The binder covers a patch of a bacterial DUF664 domain-containing protein where helices and loops bring aromatic and aliphatic side chains to the surface among charged ones.

Target sequence: MTDHVDPPWEPPLAGTEIEHLVGALDRQRWTFRWKADGLDAEALGFRLPSSSLSLGALLKHLAACEALKMTWDIDASRPWEPFAREDAHLWAFESAATDSPEELYALYDGVVARARERTAELLASGGLDQTVALGQQWGVTVSLRRVLFDLLEEYARHTGHADLLREAVDGRVGEDPPEDWRPVS

Starting binder, a 93-residue minibinder: RRRDDDDDFEEFLDDLRKWIKRQRRAVNKVEERSDGGDSPFDFDALREALDELEEAVRIIRELYDDDDADDDEAEAANERLFRLIRRFFRLFR

Predicted starting complex, target first:
């Protein structure tokens, strides 16, 4: 009998709140990436008749959410490029249509990798109750827990959008990638 | 007590007003670039949210300038201001 190692999108069955939250967030990061994976520019730009969302735009939008939440929201530091701009959320949707698939995948994958490292650093220095910079300028206390749950909510909504977009593009359905799938670098 | 703290809070409110103006310019600029094409954004809703933010800033400034203002009213106004800021960001989809 060989040892079995769960794929990276399989969250733990039991554990601490941190382990569950990080596992759930990573599951969304991986399964969203699978729904967007391996498409050309036409497929990444595809829109359902009822919406102006596309998988390409969602790749860049979620990268922007990650970059801003891990910098500006946490400690008011400069967002990671190319999101160091005042209109980052608006610009991410607008500009995605002119990016190549390779640029969009590299951007998403790179930002997610940085966000994983940043989250690990923050959680190594304290718990989910750490106070973050978000809200302090407005006299409100916000926790790291809240920032991470907001990111999870963002992914949950957009992964559902990605499911429908992907199914319309090439019929891919289901919530889990094949166990040996990994995104192409 | 309130006099020294009021100077720092006035600077915060001035910075927030400037931030609102910058956001409004960005919203208007993105709308111009869309020029009647499809957009994932509701630009009128974004501007309405910024209008509500401007009004909320005026209200909280008046509460902090009023020596008789209720502390509970000031706390409620701060929470409303932050909820309006969060609502604005959620309009970005």
């Amino acid at each position: 009998m060989t040892d079995h190692v769960d794929p990276p999108w399989e969250p733990p069955l039991a554990g601490t709140e941190i382990e569950h939250l990080v596992g759930a967030l990573d599951r969304q990061r991986w399964t969203f990436r699978w729904k967007a994976d391996g498409l050309d520019a036409e497929a990444l730009g595809f829109r359902l008749p009822s919406s102006s969302l596309s998988l390409g735009a969602l790749l860049k939008h979620l990268a922007a959410c990650e970059a801003l939440k891990m910098t500006w929201d946490i400690d008011a530091s400069r967002p990671w490029e190319p999101f160091a701009r005042e209109d980052a959320h608006l610009w991410a949707f607008e500009s995605a249509a002119t990016d190549s698939p390779e640029e969009l995948y590299a951007l998403y994958d790179g930002v997610v990798a940085r966000a994983r490292e940043r989250t690990a650093e923050l959680l190594a220095s304290g718990g989910l109750d750490q106070t973050v910079a978000l809200g302090q300028q407005w006299g409100v206390t916000v926790s790291l827990r809240r920032v991470l749950f907001d990111l999870l909510e963002e992914y949950a909504r957009h992964t559902g959008h990605a499911d429908l977009l992907r199914e319309a593009v090439d019929g891919r359905v289901g919530e889990d990638p094949p166990e040996d799938w990994r995104p192409v670098s | 007590r309130r006099r020294d703290d009021d100077d720092d809070f006035e600077e915060f409110l001035d910075d927030l007003r400037k931030w609102i103006k910058r956001q409004r310019r960005a919203v208007n600029k993105v709308e111009e670039r869309s020029d009647g094409g499809d957009s994932p954004f509701d630009f009128d809703a974004l501007r309405e949210a910024l209008d509500e933010l401007e009004e909320a800033v005026r209200i909280i400034r008046e509460l902090y300038d009023d020596d008789d203002a209720d502390d509970d009213e000031a706390e409620a106004a701060n929470e409303r201001l932050f909820r309006l800021i969060r609502r604005f960001f959620r309009l970005f989809r």

In the starting complex, the binder's first and third helices meet the target around W138, while the loop after helix 1 lies against the target's L90 and F93. All structures and binding changes here come from computation on predicted interfaces, and none is measured. Each step alters the parent sequence, meaning the best design so far, and is compared with it. Substitutions are always in the binder.

Step 1 is A26T/V30L/L81F. In helix 1, A26 grazes the target's D87 and L90, and V30 rests on L90; in helix 3, L81 lies against the target's W138. On the model's reading, this is a loss for binding. The variant has no reliable placement on the target, so its contacts are unknown. All three side chains grow, and crowding near L90 is one possible cause.

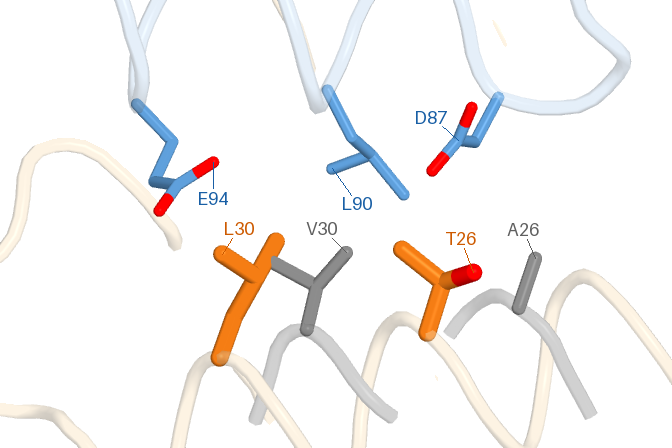
V30L and A26T near the target's D87, L90 and E94, with old side chains gray, new ones orange and target residues blue. Only one of the repeated predictions is pictured each time, with dashes for its possible hydrogen bonds; the text follows the consensus of the predictions, so the two can differ.

Step 2 is L16I/I85G/R93W. L16 and I85 both contact the target's W138, and the terminal R93 touches the target's L53 and makes a backbone hydrogen bond to H158. Once these are introduced, the binder is predicted to bind far more weakly. No trustworthy complex emerges. Glycine removes a side chain from W138 and tends to destabilize helices, which makes it a suspect, though its effect is not isolated.

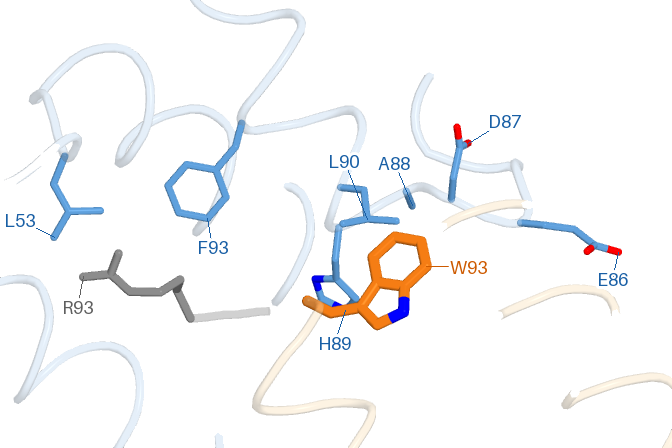
R93W, laid onto the parent's pose, with target residues including L53, H89, L90 and F93.

Step 3 is N78K, at a helix 3 position that only brushes the target's W138 and V140. The predicted interaction is essentially unaffected. Lysine just reaches W138 and finds no acidic partner, so it probably trades one marginal contact for another. The parent sequence stays.

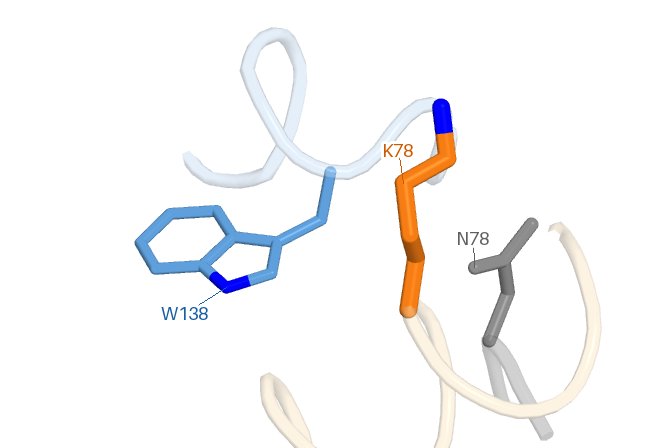
N78K beside the target's W138.

Step 4 is W19I, in helix 1, where the tryptophan has no consistent contact with the target. With W19I, the binder likely ranks far below the parent sequence. Its position on the target becomes uncertain, and direct contacts do not explain why. The large ring may support the binder's own fold or hold neighboring side chains in place.

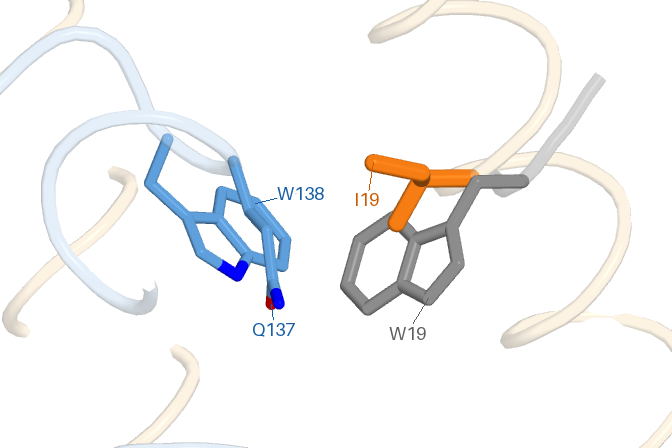
W19I with the target's Q137 and W138.

Step 5 is R22E/R33D/F82L. In helix 1, R22 forms a salt bridge with the target's E86, and R33 with D87 and E94. F82, in helix 3, sits against the target's L134, G135, W138, V140 and V142. By the calculation, the set costs binding. The model settles on no pose. Two charge reversals facing acidic residues could be repulsive, and leucine may underfill the hydrophobic site, but these effects cannot be separated.

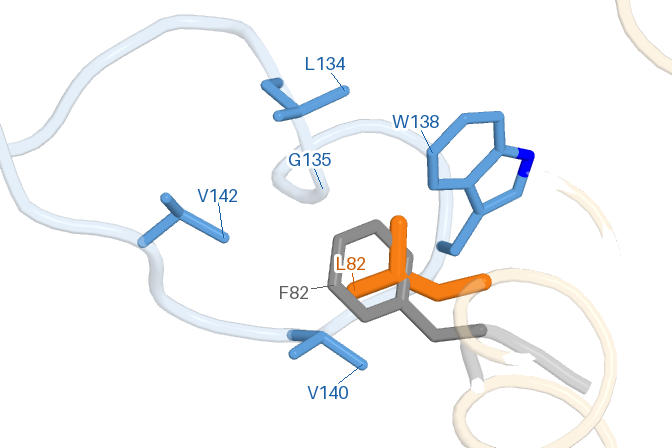
F82L among the target's L134, G135, W138, V140 and V142.

Step 6 is R33H/F82M/R93M. It alters the arginine paired with the target's D87 and E94, the phenylalanine beside W138 and V142, and the terminal residue by L53 and H158. With these in place, the design is expected to be a weaker binder, and its docking is unresolved. Histidine is shorter than arginine and mostly neutral, while methionine lacks a flat ring, so lost charge pairing or looser packing could contribute.

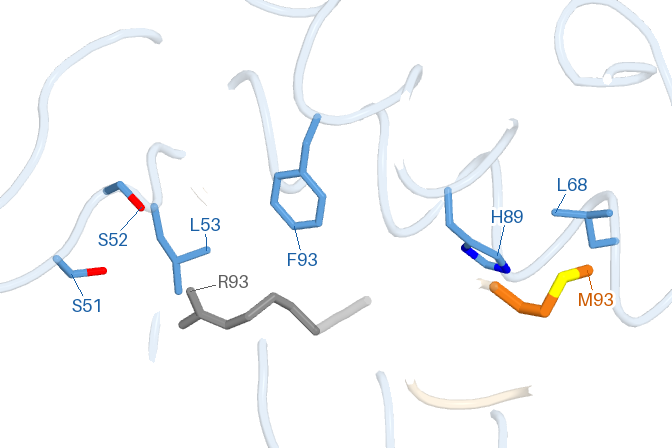
R93M, overlaid on the parent's pose, with target residues including S52, L53, H89 and F93.

Step 7 is V27T/R33V/L46H. V27 in helix 1 and L46 in helix 2 make only glancing contact with the target's L90, while R33 pairs with D87 and E94. The modelled interaction suffers badly, with no dependable binding geometry. Valine cannot make salt bridges, and polar groups at 27 and 46 may also disturb packing between the binder's helices.

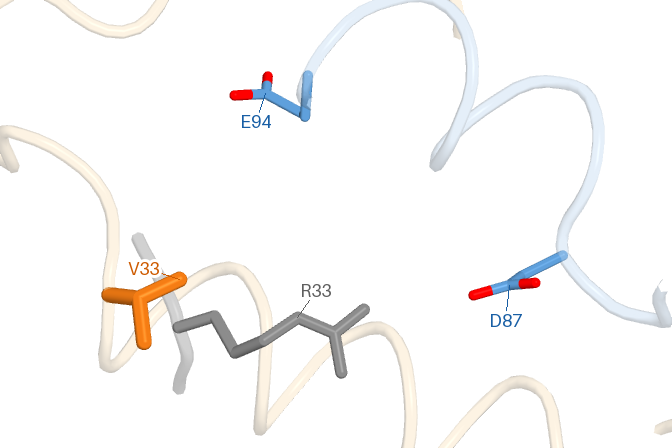
R33V next to the target's D87 and E94.

Step 8 is V27F/R90Q/F92M. V27 skims the target's L90. In helix 3, the binder's R90 lies near the target's similarly charged R146, and F92 rests on H89 and L90. This variant is predicted to fall well below the parent sequence, and it cannot be placed with confidence. Extra bulk at 27 or loss of the ring at 92 might outweigh any relief of charge repulsion.

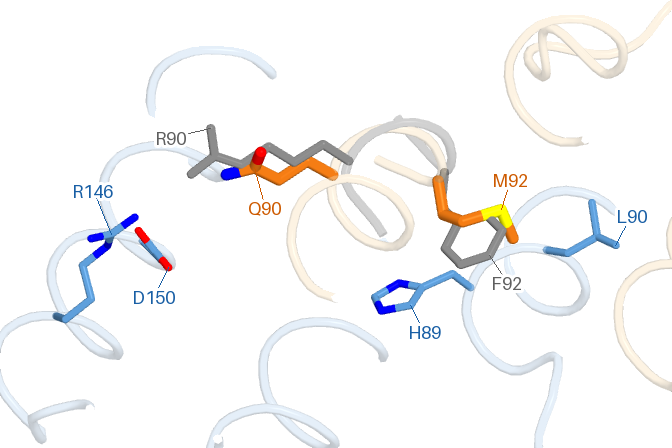
F92M and R90Q with the target's H89, L90, R146 and D150.

Step 9 is F12W/R22N/R86N. F12, in helix 1, contacts the target's Q137 and W138, and R22 pairs with the target's E86. R86, in helix 3, forms a salt bridge with the target's D150 but sits close to R146. As computed, the combination makes no real difference to binding, and it is not kept. W12 covers the same residues, N22 hydrogen-bonds to E86, and N86 loses steady contact; the binder's N78 gains a hydrogen bond to the W138 backbone. Both salt bridges seem dispensable in this combination, perhaps because the new hydrogen bonds and reduced repulsion compensate.

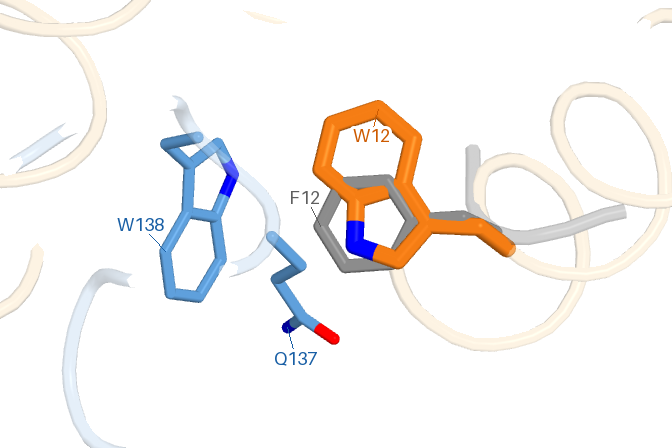
F12W by the target's Q137 and W138, with the old binder laid onto the new pose.

Step 10 is R22Q/R33V/R90F. The three arginines face the target's E86, its D87 and E94, and its R146, respectively. Once they are replaced, the design becomes a much weaker binder in the model, with no clear bound arrangement. Since a neutral amide at 22 is tolerated in step 9, suspicion falls more on losing R33 or putting phenylalanine beside a charged part of the target.

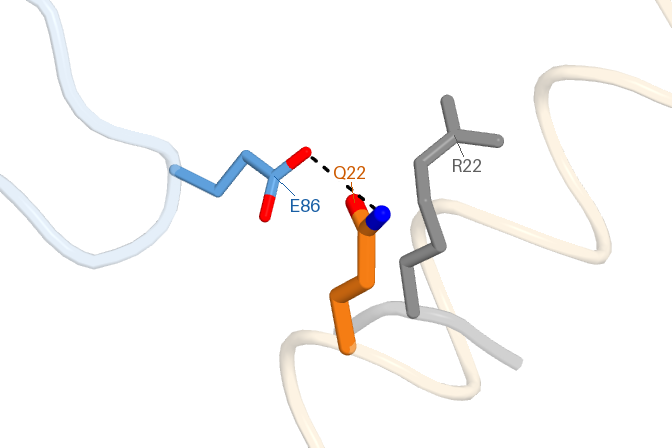
R22Q beside the target's E86.

Step 11 is L16K/R86Q/R93Q. L16 leans on the target's W138, R86 lies by D150 and R146, and R93 meets L53 and H158. The interaction is predicted to be about unchanged, so the parent sequence stands. K16 still packs on W138, presumably through its methylene groups, and adds packing and a hydrogen bond with Q137. Q86 has no lasting contact, Q93 touches the target only lightly, and the binder's V30 gains contact with the target's E94. Modest gains and losses may cancel.

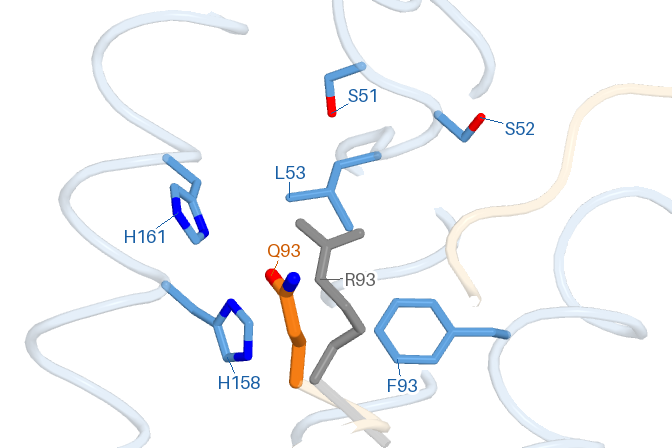
R93Q with target residues including S52, L53, F93 and H158.

Step 12 is F41I, in the loop after helix 1, where the phenylalanine lies on the target's L90 and F93. With F41I, the binder probably ranks below the parent sequence. No convincing pose is found. This lone substitution keeps the position hydrophobic, which suggests that the ring's size and flat shape matter against these residues.

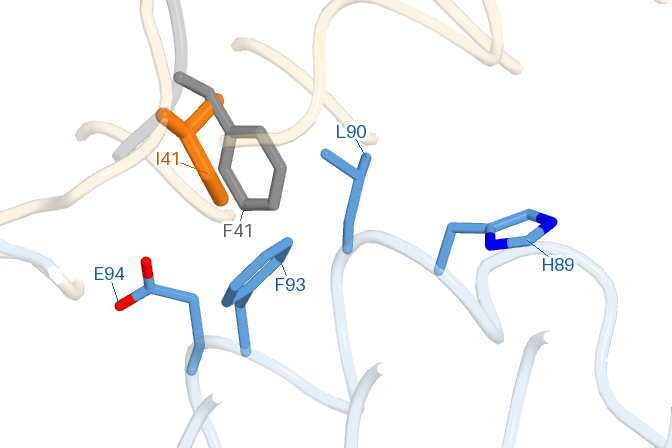
F41I near the target's H89, L90, F93 and E94.

Step 13 is D8N/F12W/R86E. D8, in helix 1, makes no steady target contact, F12 touches the target's Q137 and W138, and R86 is attracted to D150 but close to R146. In the model this is a gain for binding, and the variant becomes the parent sequence. N8 stays off the target, while W12 keeps the packing and hydrogen-bonds to the Q137 backbone. The binder's new E86 forms a salt bridge with R146, though it is near the like-charged D150, and the binder's R83 now approaches R146. F12W brings no net gain alongside R86N in step 9, so an acid may suit this arginine-rich stretch of helix 3, but no substitution is tested alone.

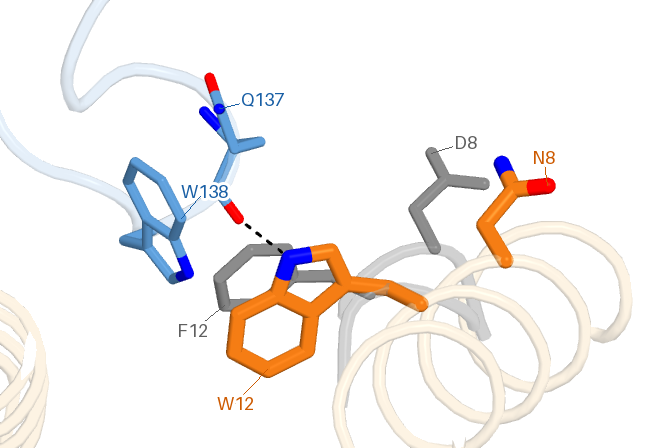
F12W and D8N with the target's Q137 and W138.

Step 14 is P40L/R83N/F92W. P40, in the loop, contacts the target's F93; R83 is near R146; and F92 lies against H89 and L90. After these substitutions, the binder is expected to hold the target far less tightly. Its placement is unreliable. Proline may be needed to shape the loop, or tryptophan may be too large at 92.

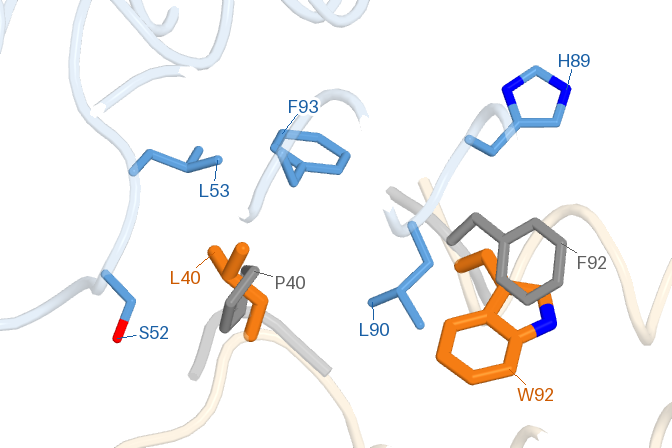
F92W and P40L with the target's S52, L53, H89, L90 and F93.

Step 15 is F92H, changing only the ring that rests on the target's H89 and L90. The computed interaction benefits, and F92H is carried forward. Histidine packs against the same residues, so the contacts alone do not explain the gain. A smaller, more polar ring may suit a site near the binder's end, a reading consistent with the poorer variants containing methionine or tryptophan here.

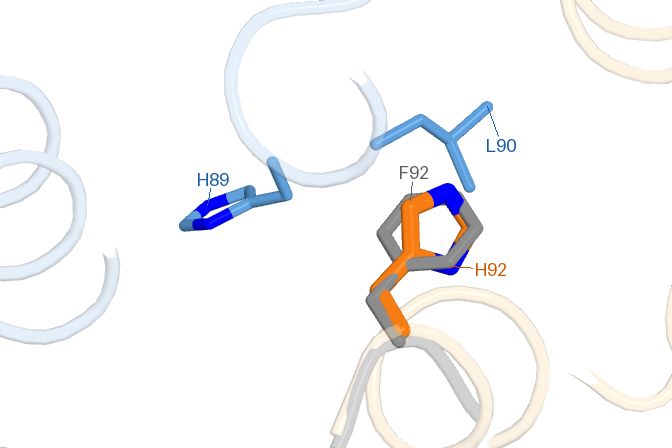
F92H against the target's H89 and L90.

Step 16 is L81F/R83K/R90N. L81 touches the target's W138, while R83 and R90 both lie near R146. With this set, the binder likely ranks alongside the parent sequence, which is retained. F81 still packs on W138, K83 and N90 have no steady target contact, and a few hydrogen bonds and packing contacts shift along helix 1. Easing the like-charge pairs brings no evident net benefit. The tolerance of L81F here also points toward A26T or V30L as the trouble in step 1, although the parent differs.

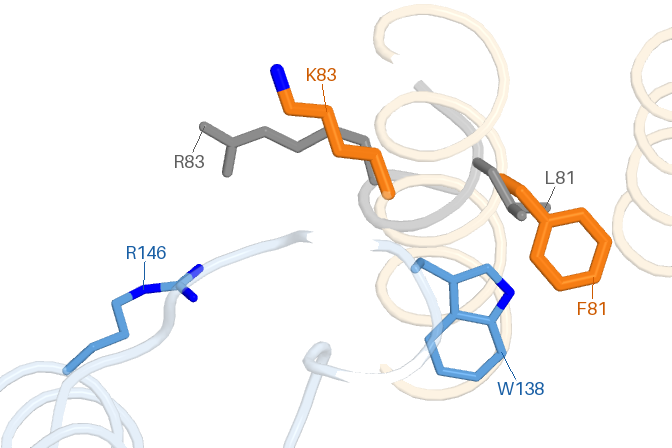
L81F and R83K with the target's W138 and R146.

Step 17 is D5Q/F9N/I85H. D5 and F9, early in helix 1, have no regular contact with the target, and I85 rests on the target's W138. By prediction, this strengthens binding, and all three substitutions are kept. Q5 and N9 remain off the target, H85 packs on W138, and the binder's Q23 gains a hydrogen bond to the backbone of the target's E86. The histidine ring may fit well against the tryptophan, though the other two substitutions could act indirectly.

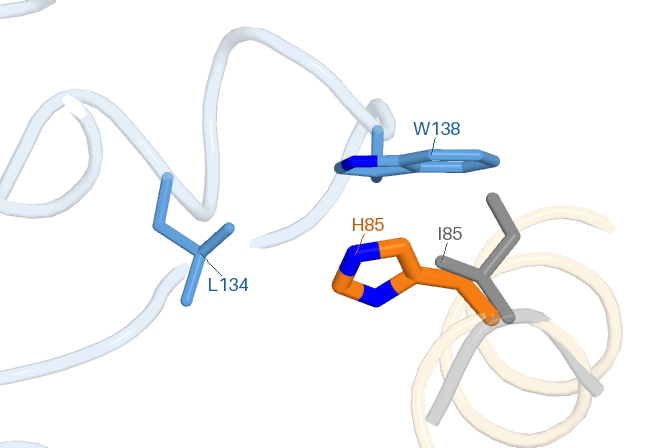
I85H with the target's L134 and W138.

The best design overall comes from step 17 and carries D5Q/D8N/F9N/F12W/I85H/R86E/F92H. It is predicted to bind far better than the starting binder, with a confidently modelled interface.

Final sequence: RRRDQDDNNEEWLDDLRKWIKRQRRAVNKVEERSDGGDSPFDFDALREALDELEEAVRIIRELYDDDDADDDEAEAANERLFRLHERFFRLHR

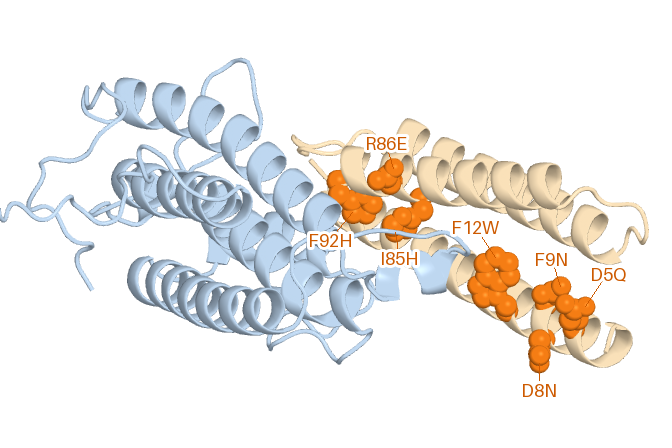
The final complex, with the target pale blue, the binder pale orange and side chains that differ from the start as orange spheres.

The predictions favor a binder that surrounds the target's W138, using positions 12, 16, 81, 82 and 85. The best arrangement has tryptophan at 12, which also hydrogen-bonds to the target's Q137, phenylalanine at 82 reaching L134, V140 and V142, and histidine at 85. Lysine at 16 and phenylalanine at 81 are tolerated in the combinations tried. On the target's H89, L90 and F93, the predictions favor the binder's compact V30 and P40, phenylalanine at 41 and histidine at 92; the last two have support from single substitutions.

Among charged positions, the favored design has arginine at 33 facing the target's E94 and glutamate at 86 facing R146. Every variant lacking R33 fares worse, although each carries other changes. Position 22 can meet the target's E86 with arginine or asparagine. The clearest things to avoid are isoleucine in place of F41 or of W19, even though W19 has no steady target contact. Combined substitutions also suggest caution with glycine at 85, extra bulk at 27, 30 or 92, acids at 22 or 33, and loss of the ring at 82.